A proline, flanked by two more on a target loop, marked one edge of this site, with helices bearing arginines, lysines and a phenylalanine alongside. The target was an HxlR-type helix-turn-helix protein from the Terrabacteria group, and the binder was a nanobody, numbered here sequentially. All structures and binding outcomes were computational predictions, not measurements, and only experiments could confirm them.

Target: MNGNLKEEKKVFAANGIKNTGFYYTKSLIQGKYKLPILYCLQLDGPTRCNELLRKMETATFRSLTKALKELEADGLIIRKDYGEIPPPRVEYSLSERSRSLEPVLDAFCLWGQEHREDAVPMD

Starting nanobody: QVQLVESGGGLVQPGGSLRLSCAASGSIFSIAHLGWYRQAPGKQRELVAHIDSDGKLKYADSVKGRFTISRDNAKNTVYLQMNSLKPEDTAVYYCNEYQEDSDDDDSDTPAYLESWGQGTQVTVSS

Modelled complex:
Amino acid sequence: MNGNLKEEKKVFAANGIKNTGFYYTKSLIQGKYKLPILYCLQLDGPTRCNELLRKMETATFRSLTKALKELEADGLIIRKDYGEIPPPRVEYSLSERSRSLEPVLDAFCLWGQEHREDAVPMD
Amino acid sequence: QVQLVESGGGLVQPGGSLRLSCAASGSIFSIAHLGWYRQAPGKQRELVAHIDSDGKLKYADSVKGRFTISRDNAKNTVYLQMNSLKPEDTAVYYCNEYQEDSDDDDSDTPAYLESWGQGTQVTVSS
Repeated sequence: MNGNLKEEKKVFAANGIKNTGFYYTKSLIQGKYKLPILYCLQLDGPTRCNELLRKMETATFRSLTKALKELEADGLIIRKDYGEIPPPRVEYSLSERSRSLEPVLDAFCLWGQEHREDAVPMD
Repeated sequence: QVQLVESGGGLVQPGGSLRLSCAASGSIFSIAHLGWYRQAPGKQRELVAHIDSDGKLKYADSVKGRFTISRDNAKNTVYLQMNSLKPEDTAVYYCNEYQEDSDDDDSDTPAYLESWGQGTQVTVSS
């Protein structure tokens, strides 16, 4: 509500795409797994790494954990460690900052629902 | 993905011995942390014995001096030697494996990938 899309057009024209709010948001969620992780956490709540890996299907353990660490460093997810006794029990969840992104995640989903019947194959 | 297969369970008299084996496939066993857990009817699963990737051992107080965990990285197998068995050791025993990914040497927020076996029954009765 407090954003100004007309002002954003002026920023783009004068200073280029990297100075836009659009680019800032993109920079936080870019990459193969960050959006899917955030979406899984939105839908399922607190989730363990094993379960996230299973849901990503094509991710390696390394690639998933790299995305998790970057999301945590950017304050978009919270890591909670529940135990001192093996095996470790660690869950990931959306941070308060990420909850304000939920309308963006919803928009991705709704647009996809409306357009995924296009003839162009998806990988 | 690691698959774990336990074997060696069975029925034994009090004071007897059993050796459980857990064969692992599908990952680099030498970097894994390994453990045996047990669950008796009506109780929660509990740690029995753990051996980390560096060989550091941990045992539940109830089994210290009686049980020994060991690993054979060449055979991708973890063992639990159980001596002086008691009726209270009756449970389903589960093998667990987990790996951590601590990307940087300085990171203290590792992610974990774990696997469980399907369990093997140990019954100690006269």

The first mutant changed the binder's aspartate 103 to alanine, in CDR3, where the acid had formed a salt bridge with target Arg62. In this model, it appeared to bind far better, and it became the baseline. Ala103 rested against target Lys66, while binder Thr109 gained hydrogen bonds to Lys69 and Asp101 lost its bond to Thr65. Perhaps the smaller side chain let this very acidic loop settle more comfortably.

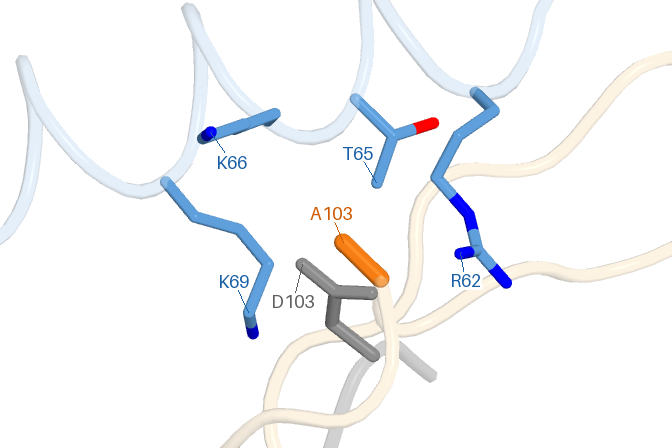
Aspartate 103 to alanine near target Arg62, Thr65, Lys66 and Lys69, with the old side chain gray, the new one orange and target residues blue. Throughout, dashed lines are the polar contacts of just the one model drawn; the description keeps to bonds found in a majority of the models.

Next came tyrosine 112 to valine, replacing a CDR3 ring that lay against target Pro88 and Val90. This was predicted to be detrimental to binding and was dropped. Valine kept Pro88 but lost Val90, probably being too short to span that hydrophobic patch.

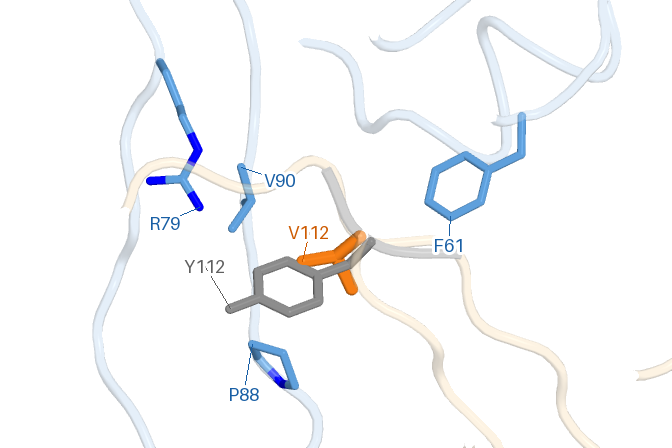
Tyrosine 112 to valine, with target Phe61, Arg79, Pro88 and Val90.

Aspartate 54 to lysine in CDR2 was paired with serine 102 to asparagine in CDR3. Asp54 had no lasting target contact, and Ser102 only grazed Thr65 and Lys69. Predicted affinity went up, and both mutations joined the baseline. Lys54 stayed clear of the target, while Asn102 hydrogen-bonded to Lys69. The amide's longer reach may have helped, but neither mutation was tested alone.

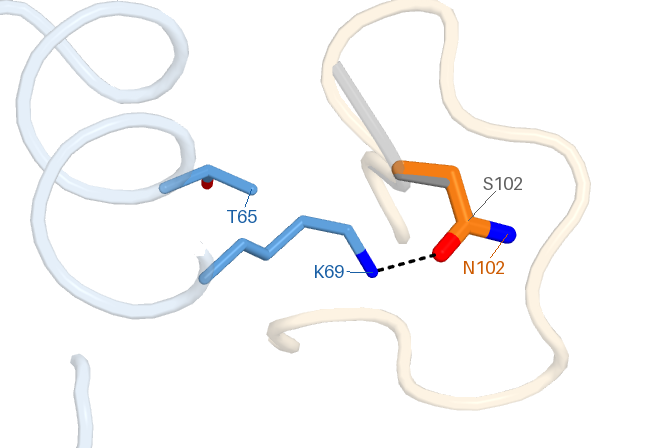
Serine 102 to asparagine, with target Thr65 and Lys69.

Tyrosine 98 to methionine replaced a CDR3 ring nestled against target Pro87 and Pro88. The mutant was modelled as binding more loosely and was not kept. Methionine still touched both prolines, but the binder's framework Trp116 lost Pro87. Aromatic faces stack well on proline, and a flexible chain was probably a poor substitute.

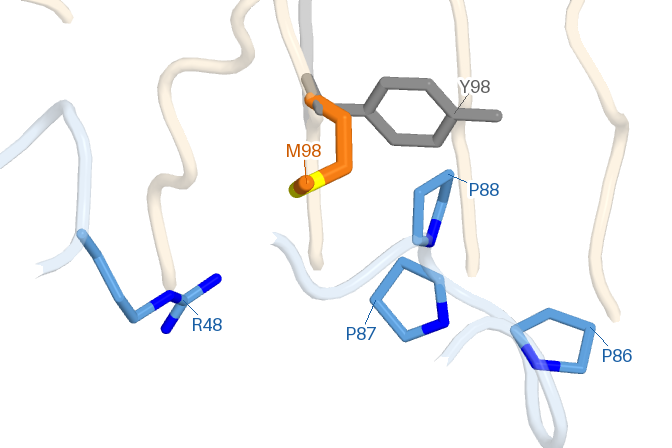
Tyrosine 98 to methionine, with target Arg48 and Pro86 to Pro88.

Another mutant combined asparagine 102 to arginine with tyrosine 112 to lysine. The old residues had bonded to target Lys69 and covered Pro88 and Val90, respectively. In the model, the pair left the binder much worse at binding, with no reliable placement on the target, and was discarded. Either a positive charge near Lys69 or the loss of the ring could have been responsible.

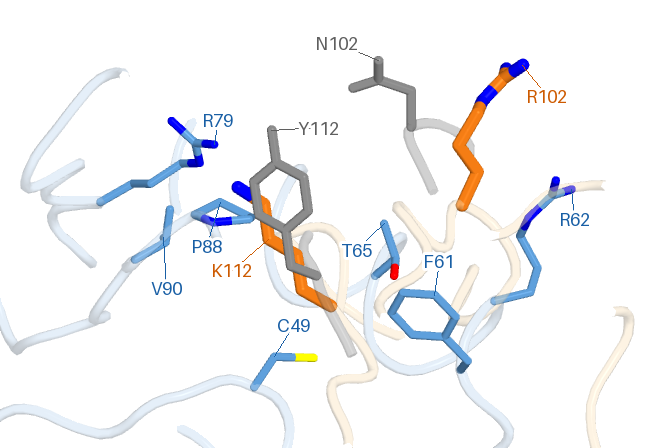
Asparagine 102 to arginine and tyrosine 112 to lysine, overlaid on the earlier pose, with target Phe61, Arg62, Thr65, Pro88 and Val90.

Alanine 32 to leucine altered a CDR1 residue with no persistent target contact. It was predicted to benefit binding and entered the baseline. Leucine made no steady contact either, so the interface offered no explanation, though better packing within the nanobody was one possibility.

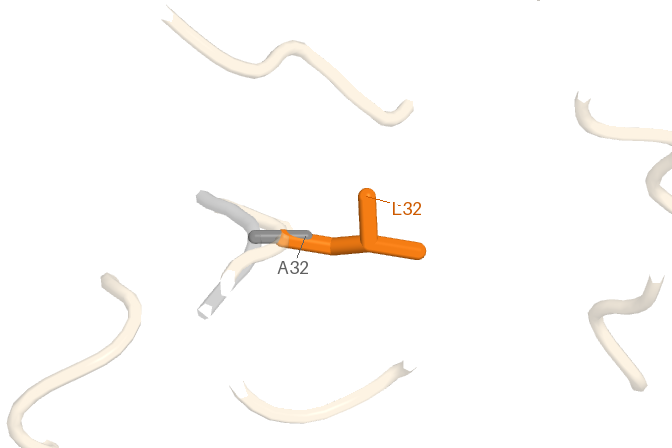
Alanine 32 to leucine, with no target residue close enough to show.

Tyrosine 98 to methionine was then tried on this baseline, where the ring still sat against target Pro87 and Pro88. Computed affinity fell sharply, and the tyrosine stayed. No dependable bound arrangement emerged, again suggesting that the prolines needed the ring, although why the penalty grew was unclear.

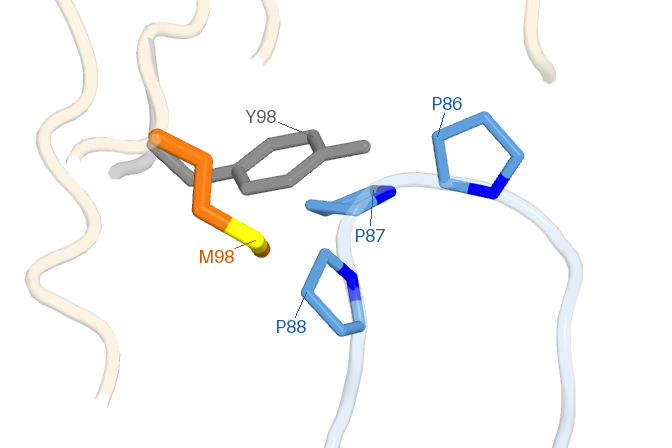
Tyrosine 98 to methionine, overlaid on the earlier pose, with target Pro86 to Pro88.

Isoleucine 28 to aspartate changed another CDR1 residue lying off the interface. The mutant was expected to bind much like the baseline and was not adopted. The aspartate also stayed away from the target, presumably leaving its charge without a partner.

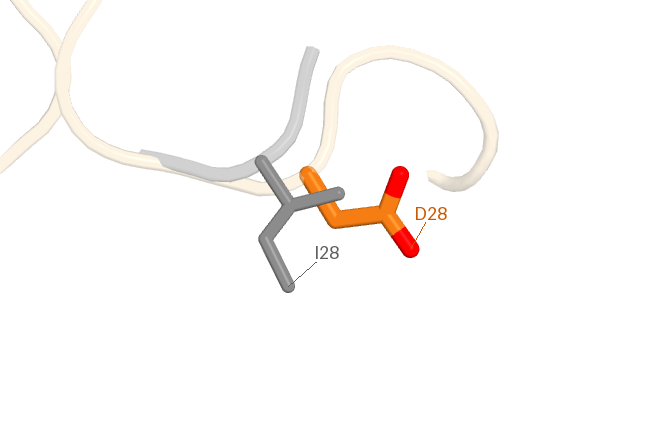
Isoleucine 28 to aspartate, with no target residue within drawing range.

Nearby, isoleucine 31 to leucine likewise replaced a side chain with no regular target contact. In this model, binding appeared no better or worse, so the baseline stood. Leucine gained no contact, and such a conservative swap probably disturbed little.

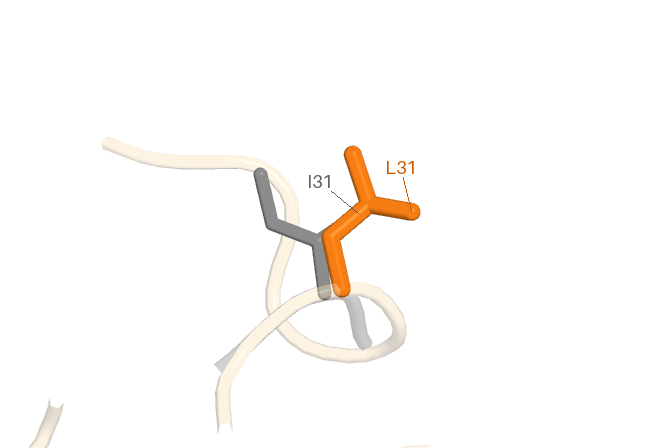
Isoleucine 31 to leucine, with no target residue nearby to draw.

Back in CDR3, aspartate 104 to isoleucine came with alanine 111 to methionine. In the baseline, Asp104 formed a salt bridge with target Arg62, and Ala111 tucked against Phe61 and Thr65. The pair was predicted to be highly detrimental and was rejected. The complex could not be modelled with confidence. Losing the charge pair, crowding the helix, or both might have explained it.

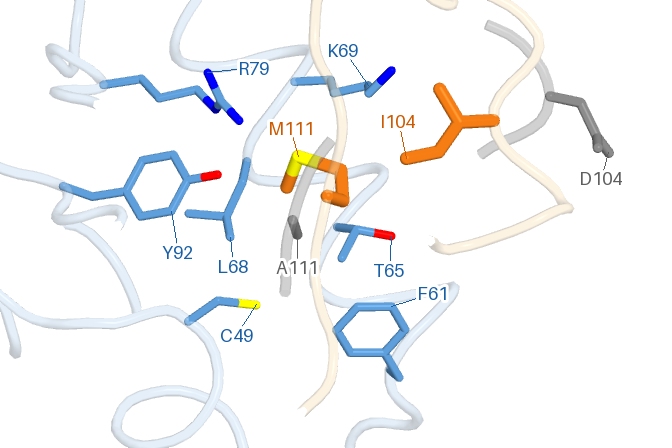
Aspartate 104 to isoleucine and alanine 111 to methionine, with target residues including Phe61, Thr65, Leu68 and Lys69.

Threonine 109 to serine trimmed a CDR3 residue that hydrogen-bonded to target Lys69 through both backbone and side chain and leaned on Arg79. Predicted affinity held steady, and threonine was retained. Serine kept the backbone bond, but its hydroxyl bonded to Glu72 instead. The Arg79 contact disappeared, as did binder Asp105's salt bridge with Lys69, so the new bond may have roughly offset the losses.

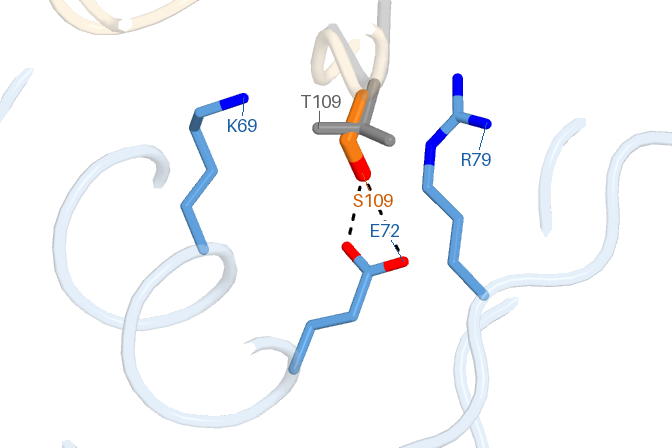
Threonine 109 to serine, with target Lys69, Glu72 and Arg79.

Glutamate 114 to lysine reversed the charge of a CDR3 residue that paired with target Arg48 and bonded to Asn50 through its backbone. The mutant was modelled as binding far more loosely and was set aside. It found no convincing position on the target, most likely because attraction to Arg48 had become repulsion.

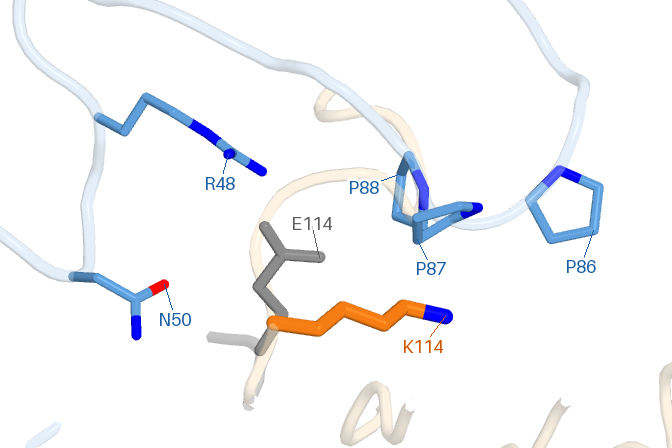
Glutamate 114 to lysine, overlaid on the earlier pose, with target Arg48, Asn50 and Pro86 to Pro88.

Isoleucine 31 to leucine returned alongside serine 107 to valine. Ile31 lay off the interface, while Ser107 in CDR3 hydrogen-bonded to target Lys69. Modelled binding appeared essentially unchanged, and neither was kept. Leu31 again made no steady contact, and Val107 bonded to Lys69 through its backbone, which may have made the hydroxyl dispensable.

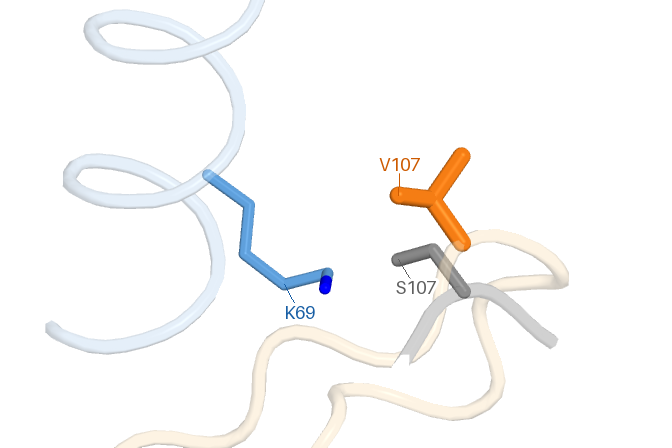
Serine 107 to valine, with target Lys69.

Tyrosine 98 to valine was combined with threonine 109 to asparagine, replacing the ring on target Pro87 and Pro88 and a residue engaging Lys69 and Arg79. Together they were predicted to harm binding, leaving the baseline in place. Asn109 bonded to Lys69 and Glu72 and still touched Arg79, but Val98 kept only Pro88. Binder Tyr37 lost Pro86 and Asn96 lost Pro87, while His33 and Lys58 picked up Pro88 and Pro86, and Asn102 added a backbone bond to Lys69. The shifted grip on the prolines pointed toward the missing ring, though the two effects were not separated.

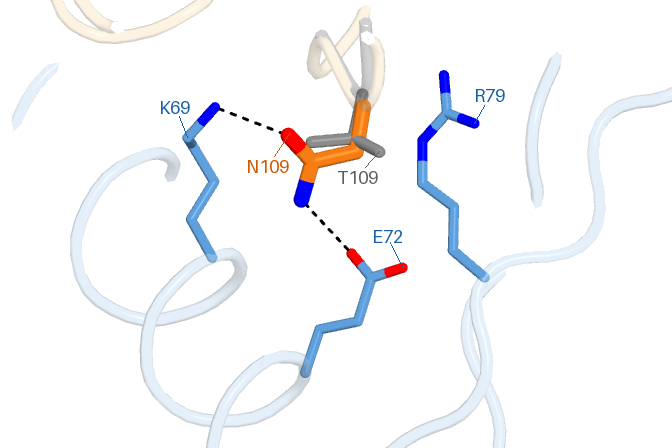
Threonine 109 to asparagine, with target Lys69, Glu72 and Arg79.

Alanine 111 to valine enlarged the side chain facing target Phe61 and Thr65. Computed affinity stayed level, and alanine remained. Valine additionally reached Cys49 and Leu68, suggesting room for a little more bulk, but no reward for it.

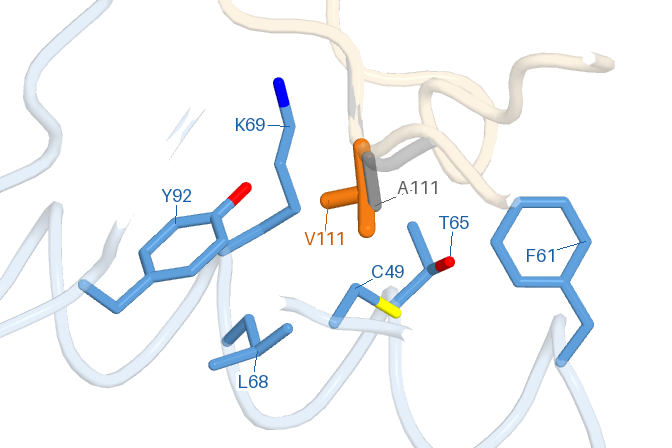
Alanine 111 to valine, with target Cys49, Phe61, Thr65, Leu68, Lys69 and Tyr92.

The best design carried alanine 32 to leucine, aspartate 54 to lysine, serine 102 to asparagine and aspartate 103 to alanine. It had a confidently modelled interface and was predicted to bind far better than the starting nanobody.

Best design: QVQLVESGGGLVQPGGSLRLSCAASGSIFSILHLGWYRQAPGKQRELVAHIDSKGKLKYADSVKGRFTISRDNAKNTVYLQMNSLKPEDTAVYYCNEYQEDNADDDSDTPAYLESWGQGTQVTVSS

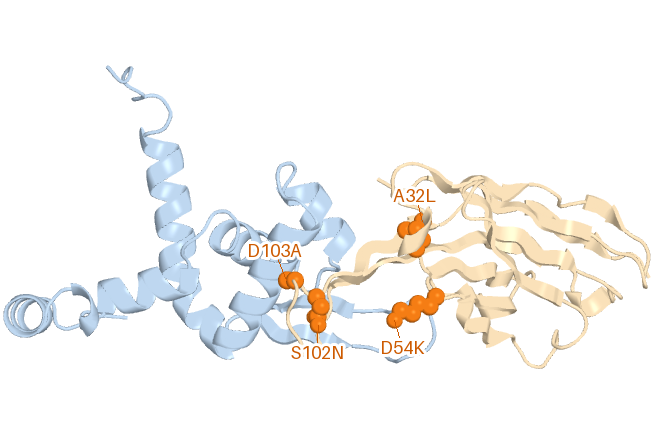
The final complex, with the target pale blue, the binder pale orange and the mutated side chains as orange spheres.

Overall, the predictions favored aromatic side chains against the target's proline loop, especially binder Tyr98 and Tyr112, backed by framework Tyr37 and Trp116, whose roles went untested. They also favored an acid at binder position 114 facing target Arg48, and small residues at 103 and 111. The best model placed binder Leu113 against target Leu53 and Phe61, Asp101 and Asp104 against Arg62, and polar groups around Lys69, where binder positions 107 and 109 tolerated some change. Leucine at 32 helped for reasons the contacts did not reveal.

The changes to avoid were replacing Tyr98 or Tyr112 with the non-aromatic residues tried, reversing the charge at 114, and combining isoleucine at 104 with methionine at 111. Even on this basic surface, a salt bridge was not always worth keeping, as position 103 showed.